The target is D-ribose pyranase from Actinobacillus pleuropneumoniae serotype 7, and the binder is an antibody Fv.

Target sequence: MKKTAVLNAQLSGVIASLGHTDGLTICDAGLPIPSEQQCVDLALTKGIPSFLSTLEVVLTELFVERILLAEEIKQANPTIEQQLLEMINKLAQTQGRQIEIEYVVHSEFKQRSNQAKAVVRTGECSPYANVILYSGVPF

Starting Fv: VH: QVQLVQSGAEVKKPGASVKVSCKASGYTFTDYEIEWVRQAPRQGLEWMGEIDPEAGITRLNQKFKDRVTMTRDTSTSTVYMELSSLRSEDTAVYYCARLDDLLYLDYWGQGTLVTVSS VL: DIVMTQTPLSLSVTPGQPASISCRSSQSLELEDGFKPLYWYLHKPGQPPQLLIYEASNRASGVPDRFSGSGSGTDFTLKISRVEAEDVGVYYCMQSRQGRITFGGGTKVEIK

Backbone model:
């Protein structure tokens, strides 16, 4: 049996395939995803899985050099923003490398997300609960 | 098929307000931002602002920020632009347009002529 | 806001001859990974603006191949290899960086 935190086979494969600087989007249920993009659709029902619980699990298996957020999260979803940033700060400490945090307007976020290697769709229903994680190297 | 259908022409006096509607159909309304663009007689195109229909959050051209309100009604798939304290220089054709995920305006409403005269 | 400066203000072109329109932005229009939020529209009287070129150089669906776009950074060009009567109208460049759209001042193209 696999001993790592990610048990979903498709998601585990996506994480293992990320190269340096590749992007992985984790998104709410409403983010538009182009039909041609690789999507790990975890959404079971409204709220399940949550954005934060999905992010927490993914961050246990990924070395992150940079993240991208929509600016609108600051006003529309400050609770999720705050908890996301706390997780990122904790990851920076445990992985031993600072993580760059960038904000763009939501329309640019969507355009950038279309360039990510894959998108992980959650059941999250609150607005702008989306992040792009850019893979780094742990050396 | 994607359509944006705007409300009809309006004639207003200086100091009044106007509210233009833009009804969307043929796509998932909450997936795309809506932009408002106007053109005054013998002038170029001027961006007024945008609304994200999902959250109702707006981004406005600084020139208009004190006079423009943009709202939406997700149950009718309609966005609204209200311009207050009208002046004669606000006489223009007002357009709504959809922002594509490649960041251009792909579908436009037919335009709404607003005439401000005393 | 990013200022878009468009030249010339007007063109009077003999049918079948080339036309060239320049657009300069006050800031670079290059996003991460080289995406260029720069677009060209044709606006004919009585109609909404029509998209011609997206991402600086890609023709929109149904646009004749006599239209081409080029440029990067702050300098962009629209070319019409052979102007036809149906090409009459006002051409605008547009940028959409940072969620704040601005247009060039327009170039009126007419047949002489």
């Amino acid at each position: 049996m696999k001993k790592t935190a990610v048990l979903n086979a498709q998601l585990s494969g996506v994480i293992a395939s990320l190269g340096h600087t590749d992007g992985l989007t984790i998104c709410d249920a409403g983010l538009p995803i182009p039909s041609e993009q690789q999507c790990v659709d975890l959404a079971l029902t409204k709220g399940i899985p949550s954005f934060l619980s999905t992010l927490e699990v993914v961050l246990t298996e990924l070395f992150v050099e940079r993240i991208l957020l929509a600016e609108e999260i600051k006003q529309a979803n400050p609770t999720i923003e705050q908890q996301l940033l706390e997780m990122i700060n904790k990851l920076a400490q445990t992985q031993g490398r600072q993580i760059e945090i960038e904000y763009v307007v939501h329309s640019e976020f969507k355009q950038r997300s279309n360039q990510a290697k894959a998108v992980v769709r959650t059941g999250e229903c609150s607005p702008y609960a989306n992040v792009i994680l850019y893979s780094g190297v742990p050396f | 098929q994607v359509q944006l259908v705007q409300s009809g022409a309006e004639v207003k006096k200086p100091g009044a307000s106007v509210k233009v509607s833009c009804k969307a159909s043929g796509y998932t309304f909450t997936d795309y931002e809506i932009e408002w663009v106007r053109q005054a007689p013998r002038q170029g195109l001027e961006w007024m602002g945008e609304i994200d229909p999902e959250a109702g959050i707006t981004r406005l051209n600084q020139k208009f920020k004190d006079r423009v309100t943009m709202t939406r009604d997700t149950s009718t798939s309609t966005v609204y632009m209200e311009l207050s304290s009208l002046r004669s220089e606000d006489t223009a054709v007002y357009y709504c347009a959809r922002l594509d995920d490649l960041l251009y305006l792909d579908y436009w409403g037919q335009g709404t002529l607003v005439t401000v005269s005393s | 806001d990013i200022v878009m400066t468009q030249t010339p203000l007007s063109l009077s072109v003999t049918p079948g001859q080339p036309a060239s329109i320049s657009c300069r932005s006050s800031q670079s229009l290059e996003l991460e990974d080289g995406f260029k939020p720069l677009y060209w529209y044709l606006h004919k009287p009585g109609q909404p603006p029509q998209l011609l070129i997206y991402e600086a150089s890609n023709r929109a669906s149904g646009v004749p191949d006599r239209f081409s776009g080029s440029g990067s950074g702050t300098d962009f060009t629209l070319k019409i290899s052979r102007v036809e009567a149906e090409d009459v109208g006002v051409y605008y460049c547009m940028q959409s960086r940072q969620g704040r759209i601005t247009f060039g001042g327009g170039t009126k193209v007419e047949i002489k």

The site combines a polar, largely helical stretch of the target, from V105 to Q115, with nearby E72 and Q75 and loops bearing D28, G30, P32 and Y128. Residues are numbered sequentially along each chain, not by an antibody scheme. All structures and binding outcomes here are computed predictions, and none comes from an experiment. Each step edits the template, the best design so far.

## Step 1: CDR-H3

Heavy-chain D101S scores level with the starting template and is not kept. Aspartate and serine both only graze target Q111 and N114, so the charge appears to contribute little.

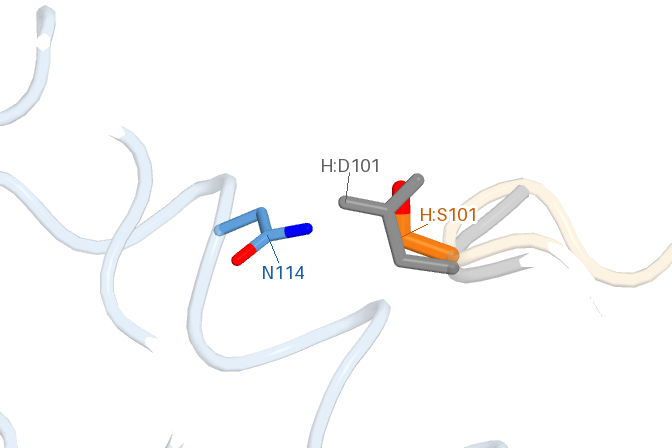
Heavy-chain D101S beside target N114, with the old side chain gray, the new one orange and the target blue. Each close-up shows one of several predicted models, with close polar atoms joined by dashes; some don't hold up in repeat predictions, and the text doesn't count them.

## Step 2: CDR-H1 and CDR-L3

Together, heavy-chain D31L and light-chain Q98F score below the template and are dropped. Leucine keeps the packing against target P32 and adds G30. Both positions retain their backbone hydrogen bonds, to target K110 and E108 respectively. These contacts do not explain the decline, and neither edit can be blamed alone.

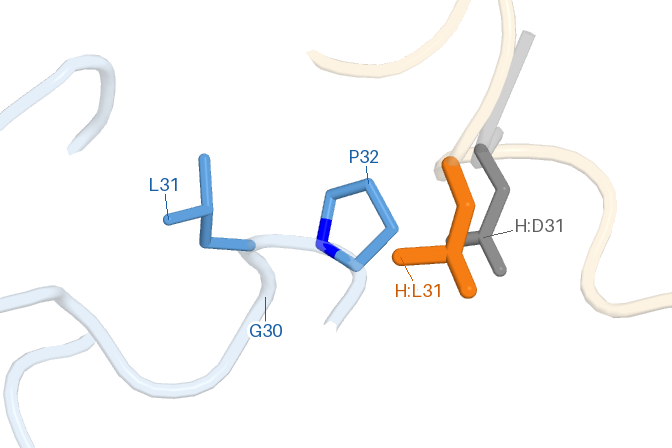
Heavy-chain D31L with target G30, L31 and P32.

## Step 3: CDR-H2

Heavy-chain E54R scores above the template and is carried forward. Glutamate only brushes target G30, whereas arginine rests against it, forms a salt bridge with target D28 and hydrogen-bonds to the backbone of target S126. The gain could come from these contacts or simply from removing a negative charge near D28.

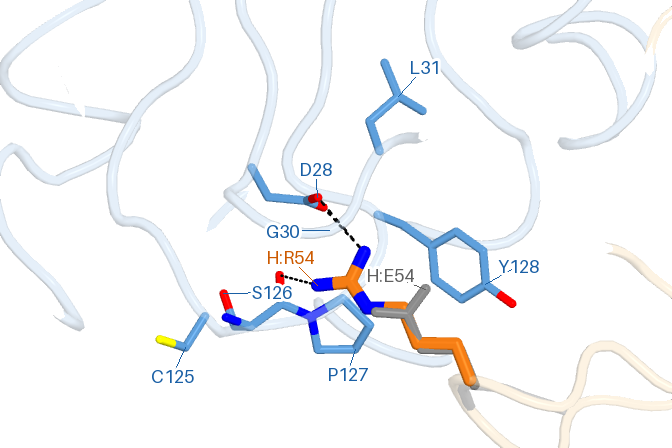
Heavy-chain E54R with target D28, G30 and S126.

## Step 4: CDR-H2

With heavy-chain R54M, the design scores on a par with the template, which keeps arginine. Methionine gives up the salt bridge and hydrogen bond and scarcely reaches target G30. That this costs so little suggests that losing glutamate accounts for much of the previous gain.

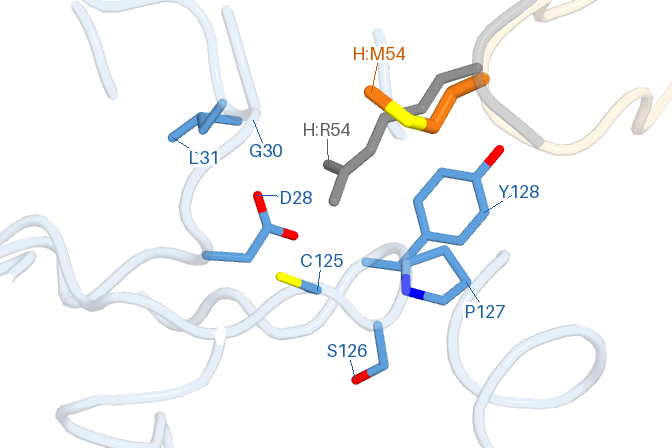
Heavy-chain R54M near target D28, G30 and S126.

## Step 5: CDR-H3

Heavy-chain L103S scores far below the template and is discarded. Leucine lies against target S107 and Q111, which the shorter serine hardly touches. Salt bridges to target D28 and R112 also disappear elsewhere. Even a polar helix offers carbon surfaces for packing, and leucine probably steadies the interface by covering them.

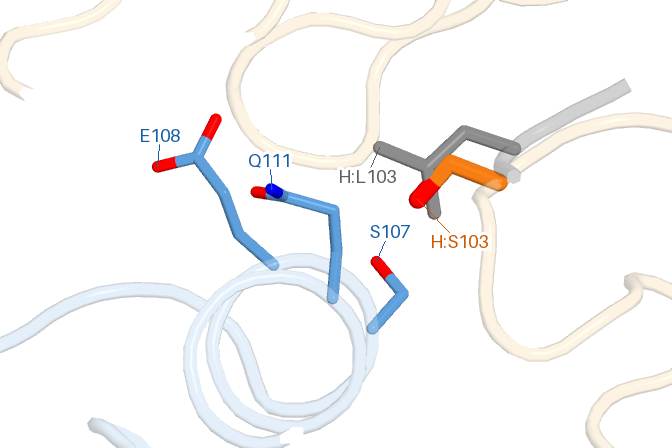
Heavy-chain L103S against target S107, E108 and Q111.

## Step 6: CDR-H1 and CDR-H2

The pair heavy-chain D31K and R54L scores about even with the template and is not adopted. Despite reversing the charge, lysine preserves the packing on target P32 and the backbone hydrogen bond to K110. Leucine trades arginine's contacts for packing against target P127 and Y128, again suggesting that this position need not be positive.

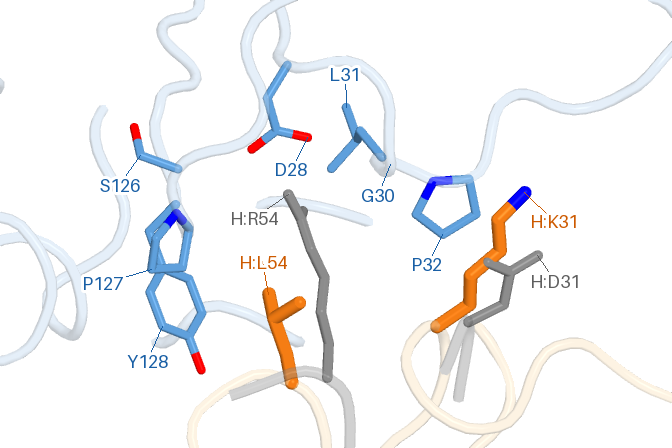
Heavy-chain D31K and R54L with target D28, P32, P127 and Y128.

## Step 7: CDR-L3

Light-chain Q98G scores slightly above the template and joins heavy-chain E54R in it. The backbone hydrogen bond to target E108 survives without a side chain. Elsewhere, light-chain D33 gains a salt bridge to target R112, while light-chain E32 loses one to target R66. Glycine may let the loop settle more comfortably.

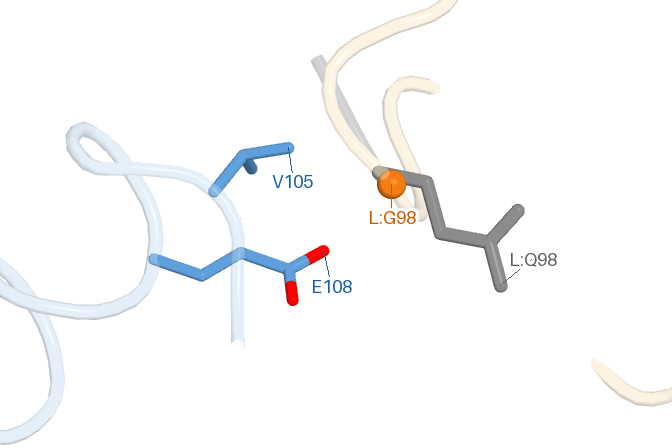
Light-chain Q98G beside target V105 and E108.

## Step 8: CDR-H2

After heavy-chain I57Q, the design scores much like the template, so isoleucine stays. Both side chains lean on target Y128, whose ring seems to accept a polar neighbor as readily as an aliphatic one.

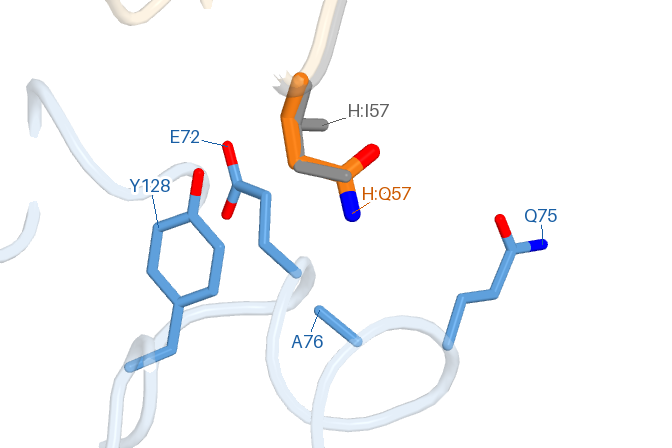
Heavy-chain I57Q with target E72, Q75, A76 and Y128.

## Step 9: CDR-L1

Light-chain L31R and D33Y together score level with the template, and neither is kept. Arginine turns leucine's packing on target E108 into a salt bridge. Tyrosine lies against target Q115, giving up aspartate's hydrogen bond to Q111 and salt bridge to R112. The effects may cancel, or both may be small.

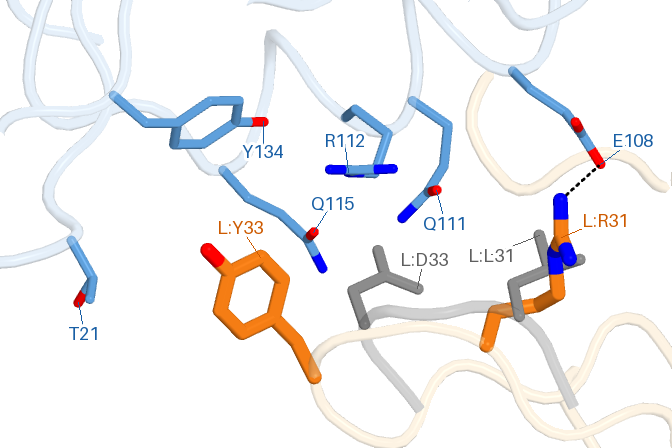
Light-chain L31R and D33Y with target E108, Q111, R112 and Q115.

## Step 10: CDR-L1

Light-chain D33N scores about the same as the template, which is unchanged. Asparagine loses the salt bridge to target R112 but still packs there, and it hydrogen-bonds to target Q115 as well as Q111. A neutral amide apparently suits this polar patch as well as an acid does.

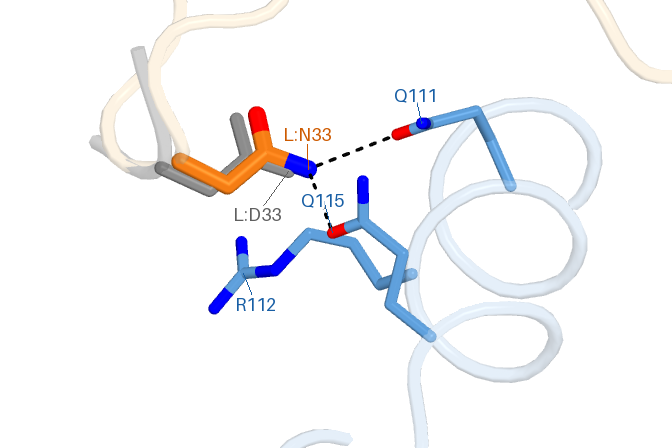
Light-chain D33N facing target Q111, R112 and Q115.

## Step 11: CDR-L3

With light-chain G99E, the design scores far below the template and is set aside. Glycine only skims target V105 and E108. Glutamate packs against V105, but heavy-chain R59 loses its salt bridge to target E72, and both heavy-chain L103 and light-chain L31 lose their packing on target E108. Added bulk, repulsion from E108 or lost backbone freedom could each be responsible.

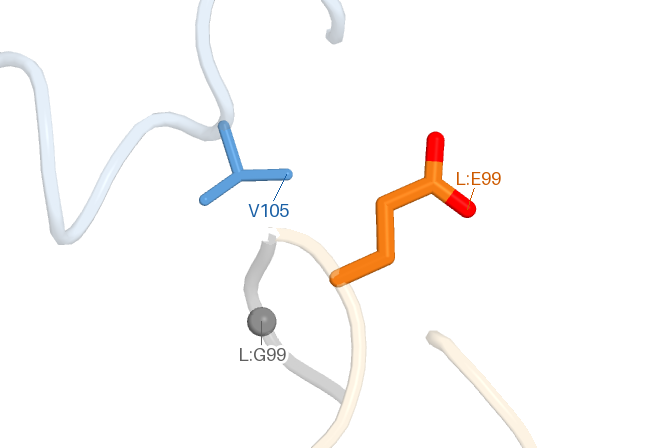
Light-chain G99E next to target V105.

## Step 12: CDR-H1

Combined, heavy-chain D31V and E33Y score far below the template and are dropped. Valine retains aspartate's contacts. Tyrosine hydrogen-bonds to target E72 and Y128 and packs against H106, but forfeits the salt bridge to target K110. Packing on target E108 and R112 is lost elsewhere. Replacing a charge partner with a bulky ring is the likelier cause, although neither edit is tested alone.

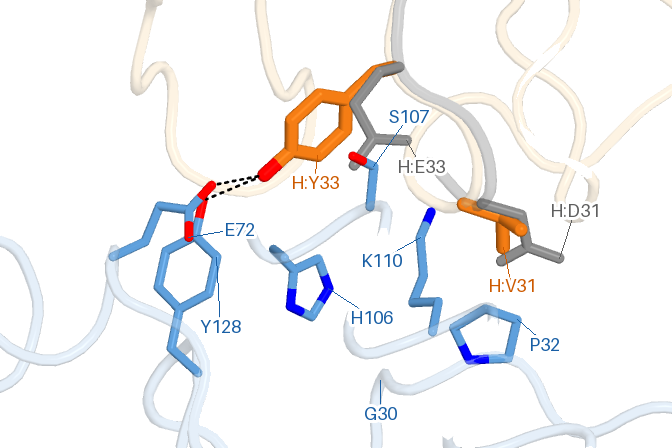
Heavy-chain D31V and E33Y with target P32, E72, H106, K110 and Y128.

## Step 13: CDR-H2 and CDR-L3

Heavy-chain I57F with light-chain R97K scores slightly above the template, and both edits are carried forward. Where the template's isoleucine packs only against target Y128, phenylalanine also spans E72 and Q75. Lysine, like arginine, makes only glancing contact with target E108. The broader ring plausibly supplies the gain, but the two contributions cannot be separated.

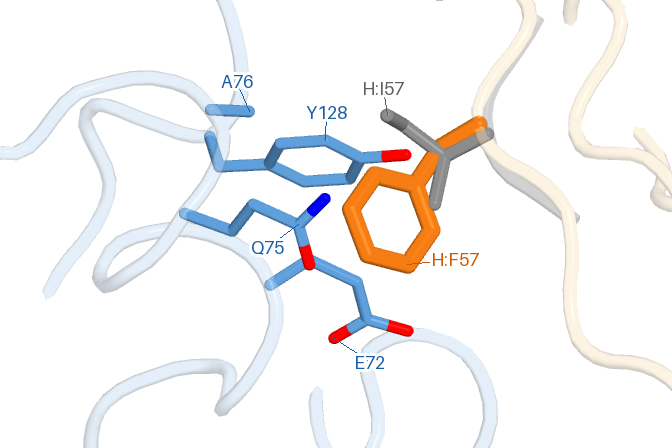
Heavy-chain I57F among target E72, Q75, A76 and Y128.

## Step 14: CDR-H3 and CDR-L3

A design with heavy-chain D101T and light-chain G98V scores far below the template and is not kept. Threonine makes more contact than aspartate, packing on target P32 and K110 and hydrogen-bonding to N114. Valine keeps the backbone hydrogen bond to target E108, while heavy-chain R54 and F57 lose their packing on target G30 and Y128 respectively. A branched residue may strain the light-chain loop, which would fit steps 2 and 7, but threonine could also be responsible.

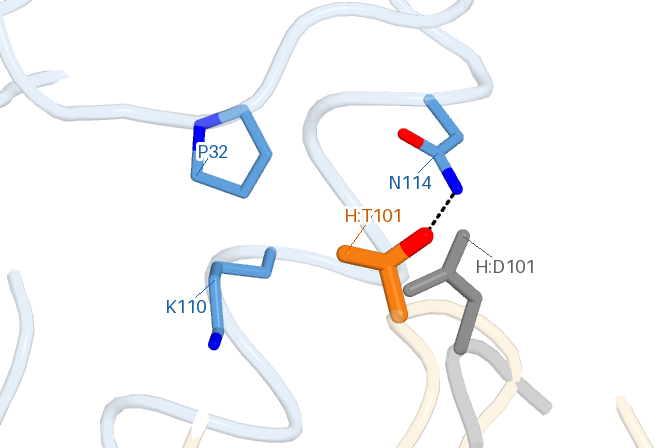
Heavy-chain D101T with target P32, K110 and N114.

## Step 15: CDR-H3

Heavy-chain D100N scores even with the template and is not adopted. Neither residue makes lasting contact with the target, which probably explains why removing the charge matters so little.

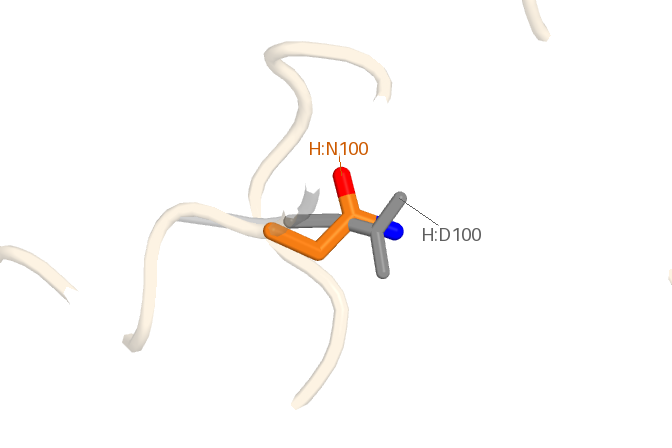
Heavy-chain D100N, with no target residue close enough to be drawn.

## The resulting design

The best design is the template from step 13, carrying heavy-chain E54R and I57F and light-chain R97K and Q98G. It scores far above the start, and its interface is predicted with confidence.

Final Fv: VH: QVQLVQSGAEVKKPGASVKVSCKASGYTFTDYEIEWVRQAPRQGLEWMGEIDPRAGFTRLNQKFKDRVTMTRDTSTSTVYMELSSLRSEDTAVYYCARLDDLLYLDYWGQGTLVTVSS VL: DIVMTQTPLSLSVTPGQPASISCRSSQSLELEDGFKPLYWYLHKPGQPPQLLIYEASNRASGVPDRFSGSGSGTDFTLKISRVEAEDVGVYYCMQSKGGRITFGGGTKVEIK

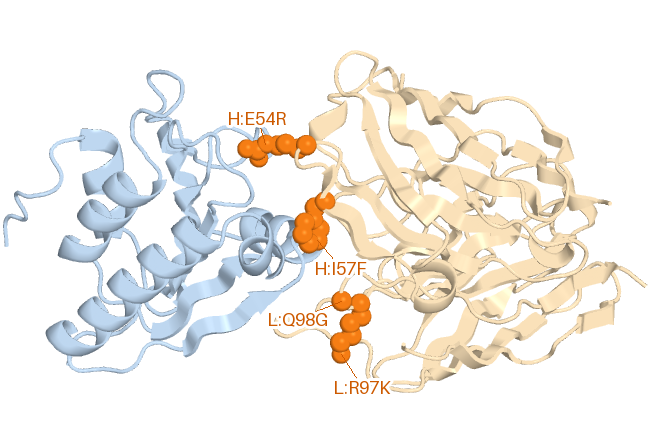
The final complex, with the target pale blue, the binder pale orange and side chains that differ from the start as orange spheres.

## What the target wants

Along the target's helical stretch, the predictions favor hydrophobic packing flanked by matched charges. Heavy-chain L103 covers target S107, E108 and Q111, with light-chain L31 and F35 alongside. Heavy-chain E33 pairs with target K110, and heavy-chain R59 with target E72, though E33 is edited only in a pair and R59 never.

Near the target's loops, they favor a non-acidic residue at heavy-chain 54, where arginine, methionine and, in a paired edit, leucine fare alike. Heavy-chain 57 supplies packing against target Y128, with a possible small advantage for an aromatic ring. Glycine is preferred at light-chain 99 and, slightly, at 98. Heavy-chain 100 and 101 and light-chain 33 tolerate small, neutral polar replacements.

The predictions argue against shrinking heavy-chain L103 to serine and against glutamate at heavy-chain 54 or light-chain 99. Less certainly, they disfavor tyrosine at heavy-chain 33 and bulky or branched hydrophobic residues at light-chain 98. A new contact is expected to help little if it comes at the cost of established packing and charge pairs.